The target is the HTH-type transcriptional regulator AcrR from Alphaproteobacteria.

Target sequence: MVRSKAKDHDSKRQHILTVAAEVFAREGIARASMSEVARASGISKANIYHYYDSKDELIFDILDTHLSQLRNWVCGIDLSGQTPAERLHTLTREFLLAYDGMDNEHKIQSEGLPHLEERKQGILKGYQHDLVDLVKQVLRDCAPETLGQDETKCRDVTMSVFGMLNWLYMWNPDATKDDRIAYAATVADLALYGLQSPASA

Starting nanobody: EVQLVESGGGVVQPGGSLRLSCAASGSIVRFNAMAWYRQAPGKQRELVALITDSGYTFSADSVKGRFTISRVNAKDTVYLQMNSLRPEDTALYYCYMFRYSYRDSDEYWGQGTLVTVSS

Predicted complex (target, then binder):
Amino acid sequence: MVRSKAKDHDSKRQHILTVAAEVFAREGIARASMSEVARASGISKANIYHYYDSKDELIFDILDTHLSQLRNWVCGIDLSGQTPAERLHTLTREFLLAYDGMDNEHKIQSEGLPHLEERKQGILKGYQHDLVDLVKQVLRDCAPETLGQDETKCRDVTMSVFGMLNWLYMWNPDATKDDRIAYAATVADLALYGLQSPASA
Amino acid sequence: EVQLVESGGGVVQPGGSLRLSCAASGSIVRFNAMAWYRQAPGKQRELVALITDSGYTFSADSVKGRFTISRVNAKDTVYLQMNSLRPEDTALYYCYMFRYSYRDSDEYWGQGTLVTVSS
Repeated sequence: MVRSKAKDHDSKRQHILTVAAEVFAREGIARASMSEVARASGISKANIYHYYDSKDELIFDILDTHLSQLRNWVCGIDLSGQTPAERLHTLTREFLLAYDGMDNEHKIQSEGLPHLEERKQGILKGYQHDLVDLVKQVLRDCAPETLGQDETKCRDVTMSVFGMLNWLYMWNPDATKDDRIAYAATVADLALYGLQSPASA
Repeated sequence: EVQLVESGGGVVQPGGSLRLSCAASGSIVRFNAMAWYRQAPGKQRELVALITDSGYTFSADSVKGRFTISRVNAKDTVYLQMNSLRPEDTALYYCYMFRYSYRDSDEYWGQGTLVTVSS
């Protein structure tokens, strides 16, 4: 059977999304144009408008595709039967594996989000909230006596874990899959060790 | 096709409360965002409150602390609890539901329920 037009359109859309994220991350959203994205994607200016009516629609689809896939994957992991510590190891590993190849999408989140209309900002912020809340709940379960009693500390530990995960691209941009798995385990171990300090027992 | 039916509007004195309901003819769990908008005479339609499928909520500054959006998935219903109502809250209130899908996004509007705040 000849490949369907819908599958070919989806492949071209994914290419546009990837190229657009690179252009926006490199040039900045305010400077980048639909004409530049079209040229970088290897399509005409008229052709890109068959995919997206505006730069804002393109920005939203980049961020929605990235964040919804990340949220659906990570929040959909079956953690039943795992201890809280095992759940943390699973989550840090799955985050870093999902981050592979997505640096441009991460870089443009902070600039792109404020330019969108409020309902679209809300959708994207909802994905981010789900991801943070999942890790926060697992961390609270790892140390209920400390983190269950101190919401500010629980937030700070959670954001420290995300800081360590999100920092990898700066110091190891060529990390392999094995490098990501090993580093994810290190992040989980650092958090667990810090929460279980023998000196305070 | 989803139909949205609002109810709970009416006339209330300043400082009063109303609870708006929006019943959907189908499952609301498939929508990314559900919201209440309002339009006062001669004004543009404005977002009042929004709730996402994740439970994240947003309220416009003009109603923050006074209005609360919520949902009950089992009833396919979204609510707007409006407290400490003011004359400037007088408007036609619309239920809105949105499902984003590339090239196939759905959005649905109710026909509106009138809220009048007057002494």

Every structure and change in binding here is computed rather than measured.

The first mutant changes the nanobody's Tyr56 to Ser and Tyr100 to Trp (numbering is sequential along each chain). Tyr56, in CDR2, lies against target Gly122, Lys125 and Gly126, while Tyr100, in CDR3, touches target Phe60 and Asp64 and hydrogen-bonds to Asp61. The interface after these mutations is predicted to be far less stable, so the starting design remains the running best. No reliable bound pose emerges. Ser may cover too little of the target helix, or Trp may fit poorly where the phenol sat.

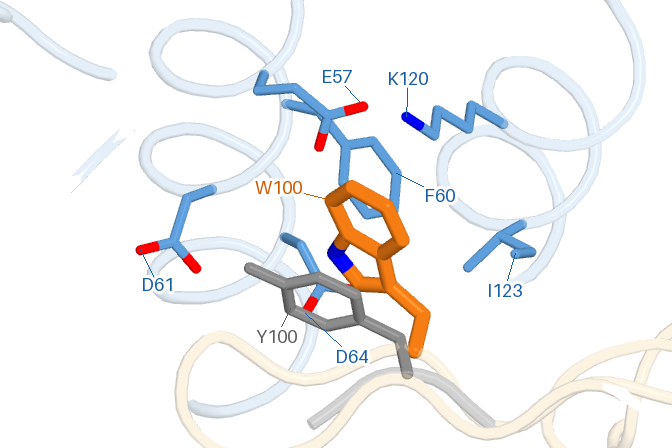
Tyr100 to Trp is overlaid on the earlier pose, with the old side chain gray, the new one orange, and target residues including Phe60, Asp61 and Asp64 blue. In every panel, a dashed line is a polar contact in that particular model; the discussion ignores those that don't recur across predictions.

Next come Ser54 to Asn and Phe58 to Arg, both in CDR2. Ser54 hydrogen-bonds to the backbone of target Gly126, and Phe58 rests on target Glu118. This variant is modelled to bind far worse and is dropped. Its placement is uncertain, so there is no sign of the salt bridge you might expect between Arg and Glu118.

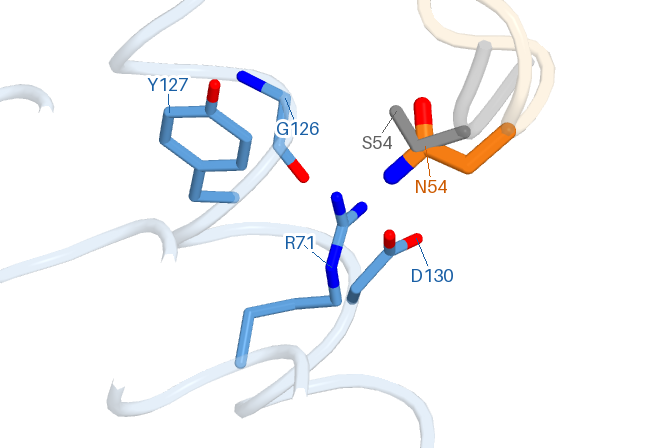
Ser54 to Asn is overlaid on the earlier pose near target Arg71, Gly126 and Asp130.

Another mutant combines Ser54 to Asp with Phe98 to Glu, replacing the serine at target Gly126 and a CDR3 ring that touches target Ile123. With these installed, the nanobody is expected to prove a far inferior binder. The model cannot place it with confidence. A carboxylate is probably a poor partner for isoleucine, though Asp54 could also contribute.

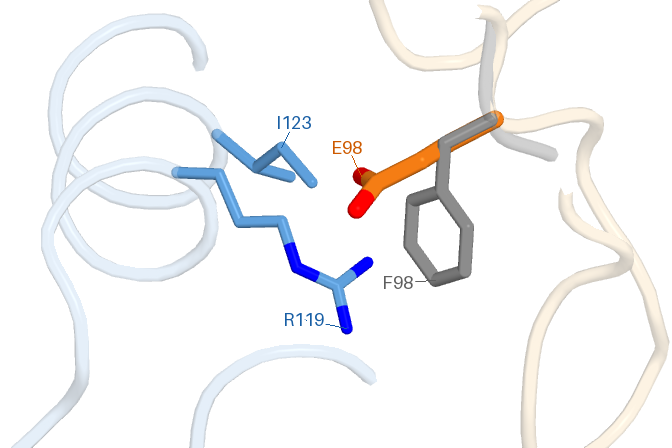
Phe98 to Glu is overlaid on the earlier pose beside target Arg119 and Ile123.

Still on the starting design, take Phe58 to Tyr and Tyr96 to Gln. Phe58 contacts target Glu118, and Tyr96, in CDR3, leans on target Arg119 and hydrogen-bonds to it. The predicted interface is far more stable, and this becomes the running best. Both new residues keep the old contacts, which leaves the gain unexplained. Perhaps the slimmer, more flexible Gln meets the arginine more comfortably, but neither mutation is tested alone.

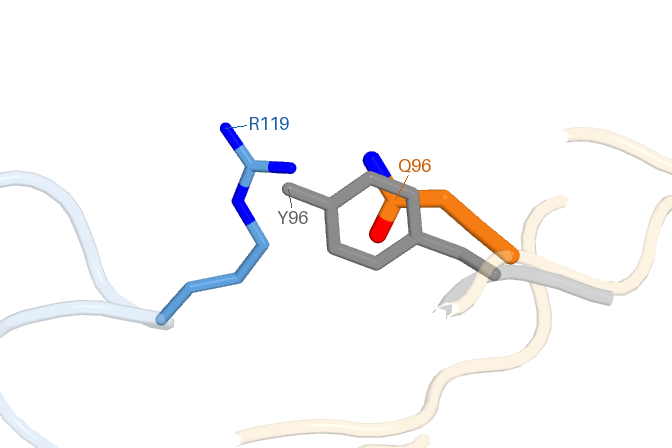
Tyr96 to Gln is shown with target Arg119.

With Tyr58 and Gln96 carried forward, the next mutations are Leu50 to Met and Phe98 to Asn. Leu50, in CDR2, touches target Arg119, and Phe98 now reaches both Arg119 and Ile123. Computed binding is far worse, and no dependable pose is found. Asn likely offers too little nonpolar surface to replace the ring, although the effect of Met cannot be separated out.

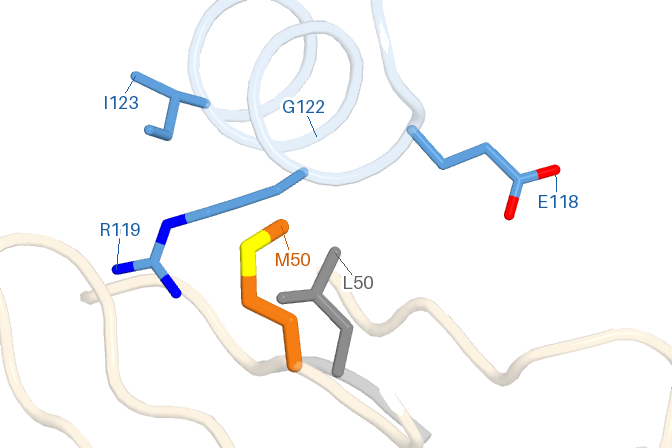
Leu50 to Met is shown near target Glu118, Arg119, Gly122 and Ile123.

Gln96 to Leu and Arg103 to Asn both alter CDR3. Gln96 hydrogen-bonds to target Arg119, while Arg103 only grazes target His9 and His50. The pair is predicted to make a much inferior binder. Leu96 still touches Arg119 but cannot form the hydrogen bond, Asn103 has no lasting contact, and binder Tyr102 loses its bond to the backbone of target Tyr51. Those lost polar interactions plausibly explain the drop.

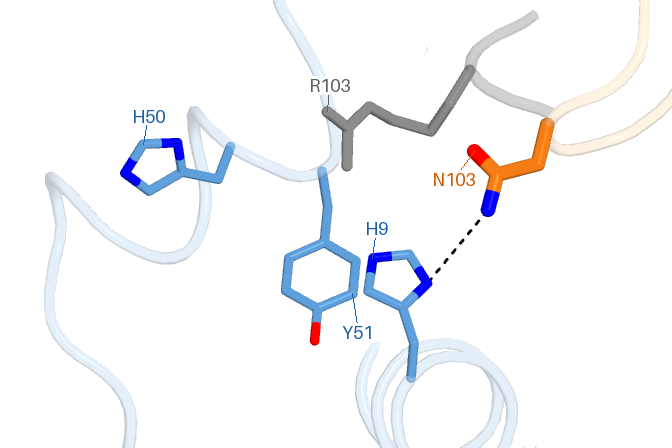
Arg103 to Asn is shown with target His9, His50 and Tyr51.

Now consider Thr52 to Ser with Phe98 to Glu. Thr52, in CDR2, sits against target Gly122, and Phe98 covers target Arg119 and Ile123. The interface is computed to be far less stable, with no trustworthy pose. Glu98 could in principle pair with the arginine, but losing the ring probably costs more. The missing threonine methyl may matter too.

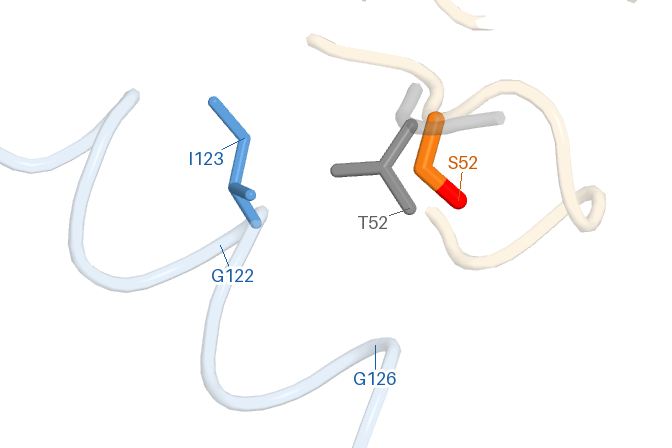
Thr52 to Ser is overlaid on the earlier pose near target Gly122, Ile123 and Gly126.

Leu50 to Gly and Thr52 to Met replace side chains that touch target Arg119 and Gly122, respectively. This mutant is predicted to bind far worse than the running best. It has no well-defined position on the target. Gly may leave a gap, while Met may be too long for a spot so close to the helix backbone.

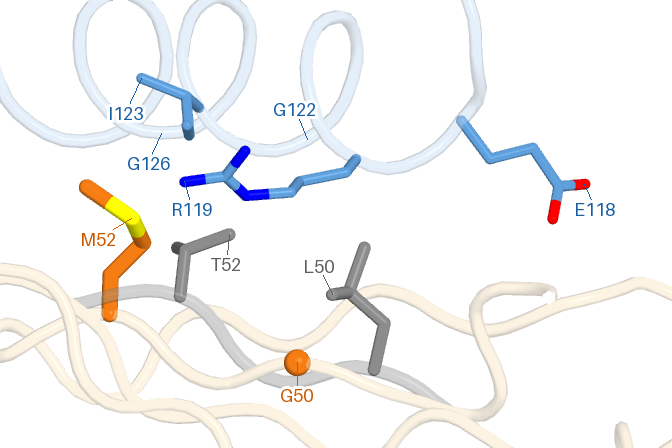
Thr52 to Met and Leu50 to Gly are shown around target Arg119, Gly122 and Ile123.

The next pair is Thr52 to Leu and Tyr100 to Phe. Thr52 meets target Gly122, and Tyr100 lies on target Phe60 and Asp64 while bonding to Asp61. With both installed, the model expects a far poorer binder and gives no reliable pose. Crowding by Leu is one possible cause, and the loss of a hydroxyl beside two aspartates is another.

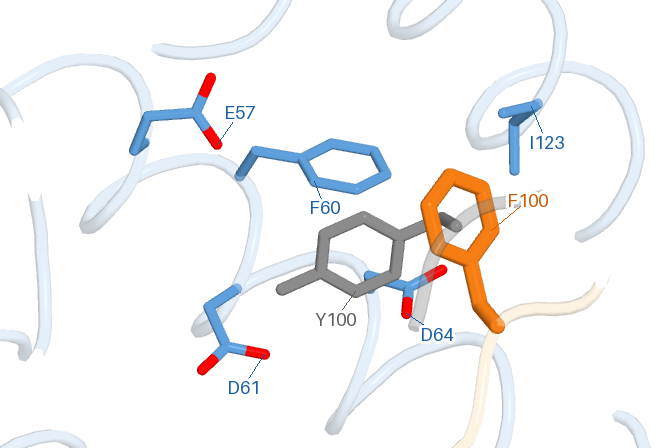
Tyr100 to Phe is shown near target Phe60, Asp61 and Asp64.

Leu50 to Glu and Tyr58 to Lys put opposite charges where the old residues touch target Arg119 and Glu118, respectively. The modelled interface is much less stable. No convincing complex forms, despite the charge match on paper. Charged groups are costly to strip of water, and salt bridges here may not repay that along with the lost packing.

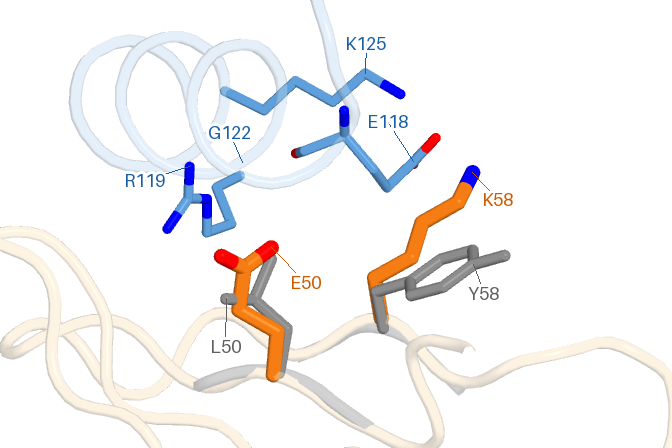
Leu50 to Glu and Tyr58 to Lys are overlaid on the earlier pose near target Glu118 and Arg119.

Phe98 to Glu also appears with Arg99 to Lys. Phe98 contacts target Arg119 and Ile123, whereas Arg99 has no consistent target partner. Predicted binding is far worse, and the pose is unresolved. Since the companion mutation is conservative and all three Glu98 mutants fare badly, the glutamate is the likeliest cause.

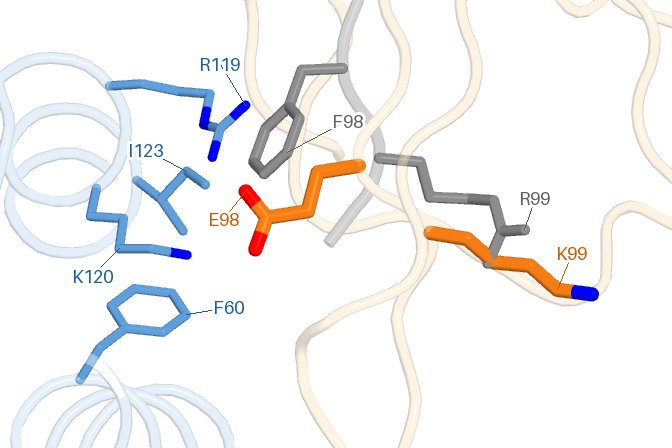
Phe98 to Glu and Arg99 to Lys are shown with target Phe60, Arg119, Lys120 and Ile123.

Tyr58 to Phe and Phe98 to Tyr remove a hydroxyl from the ring on target Glu118 and add one to the ring on target Arg119 and Ile123. The result is expected to be a roughly equivalent binder, so the running best stays. Both rings keep their partners, though binder Tyr102 no longer packs against target His9. Either aromatic seems acceptable at both positions. That hints that Gln96 drove the earlier gain, although the two mutations here could be cancelling out.

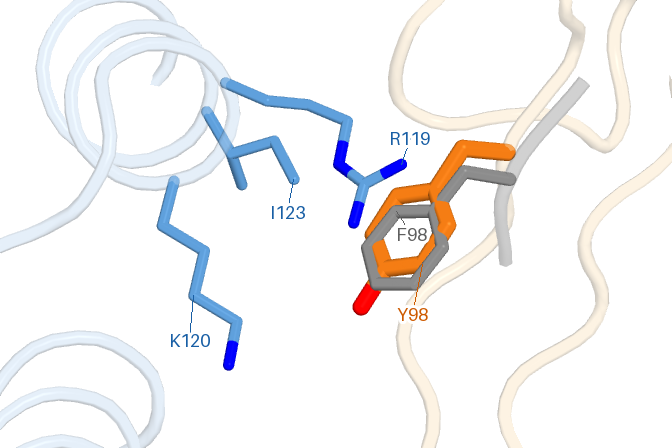
Phe98 to Tyr is shown with target Arg119, Lys120 and Ile123.

Next are Ser54 to Val and Gln96 to Arg. In the running best, Ser54 rests on target Gly126 and Gln96 hydrogen-bonds to target Arg119. The interface after this pair is predicted to be far less stable, and the binder cannot be placed reliably. Arg96 would plausibly repel Arg119, and branched Val may crowd the helix at Gly126.

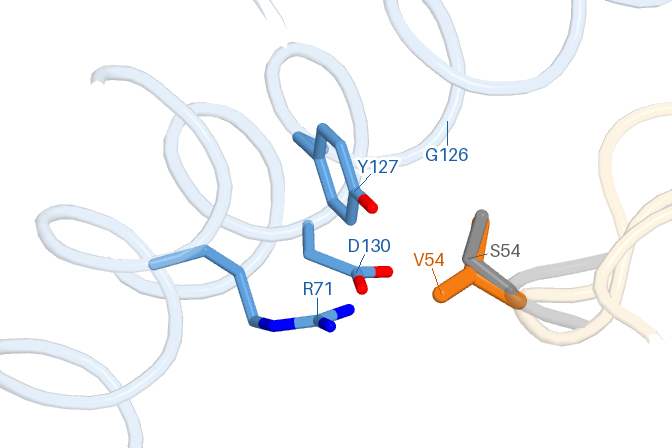
Ser54 to Val is overlaid on the earlier pose near target Arg71, Gly126 and Asp130.

Tyr100 to Glu and Tyr102 to Val replace two CDR3 rings. Tyr100 engages target Phe60, Asp61 and Asp64. Tyr102 sits among target His9, Arg13 and Tyr52, hydrogen-bonding to His9 and the Tyr51 backbone. This variant is computed to bind far worse, without a credible pose. Glu probably faces repulsion from the aspartates, and Val lacks both the reach and the hydroxyl of tyrosine.

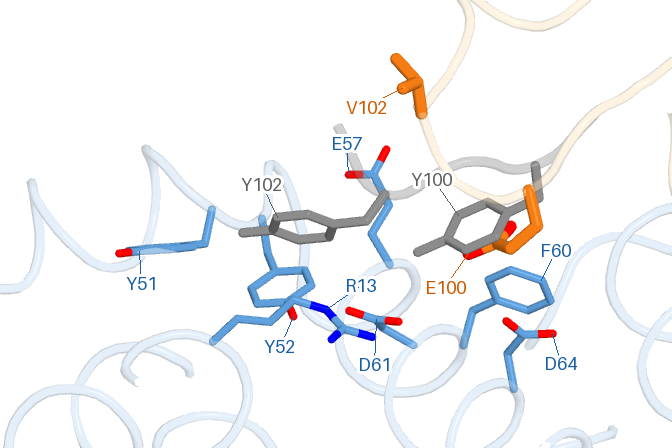
Tyr102 to Val and Tyr100 to Glu are shown near target Arg13, Tyr51, Tyr52, Phe60 and Asp61.

Another mutant pairs Ala33 to Leu, in CDR1, with Phe98 to Tyr. Ala33 touches target Ile123, and Phe98 touches that residue and Arg119. With these installed, the nanobody is predicted to prove a superior binder and becomes the running best. Leu33 contacts Arg119 instead of Ile123, Tyr98 keeps both partners, and binder Leu50 no longer meets Arg119. Leu33 may cover the arginine's aliphatic stem better. The earlier neutral result with Tyr98 points toward the leucine but does not isolate it.

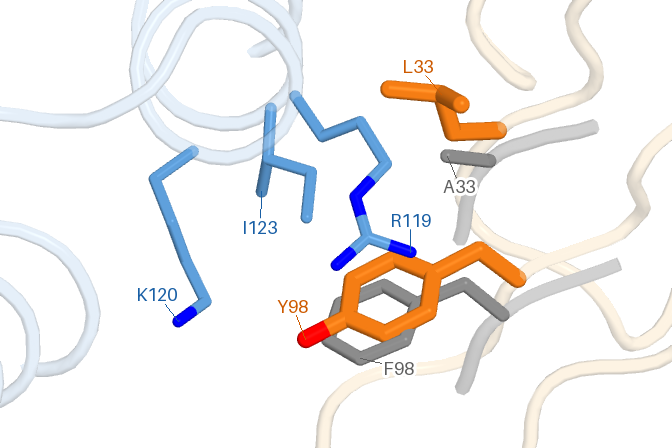
Phe98 to Tyr and Ala33 to Leu are shown with target Arg119, Lys120 and Ile123.

The best design overall carries Ala33 to Leu, Phe58 to Tyr, Tyr96 to Gln and Phe98 to Tyr. Its interface is confidently modelled, and it is predicted to bind far better than the start.

Final nanobody: EVQLVESGGGVVQPGGSLRLSCAASGSIVRFNLMAWYRQAPGKQRELVALITDSGYTYSADSVKGRFTISRVNAKDTVYLQMNSLRPEDTALYYCQMYRYSYRDSDEYWGQGTLVTVSS

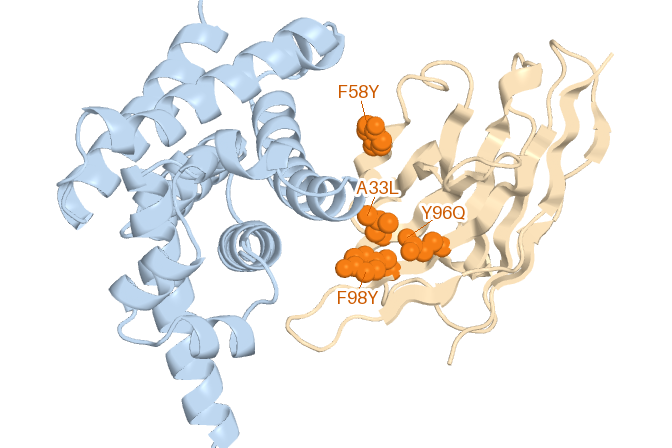
The final complex shows the target in pale blue and the binder in pale orange, with side chains that differ from the start as orange spheres.

For this target, the predictions favor a binder that fits closely around Arg119 and Ile123. That means a neutral hydrogen-bonding Gln at binder position 96, Phe or Tyr at 98, and Leu at 33. In the final model, binder Glu107 also forms a salt bridge with Arg119. Along the same target helix, the favored designs keep an aromatic at 58 against Glu118, small Thr52 and Ser54 against Gly122 and Gly126, and Tyr56 across both glycines. Binder Tyr100 and Tyr102 extend the interface to the target patches around Phe60 and His9.

Because the mutations come in pairs, what to avoid is also an inference. The predictions most consistently disfavor Glu at binder position 98. They also argue against replacing interface rings with small or charged residues, enlarging 52 or 54, putting Leu or Arg at 96, and trading packing for a hoped-for charge pair.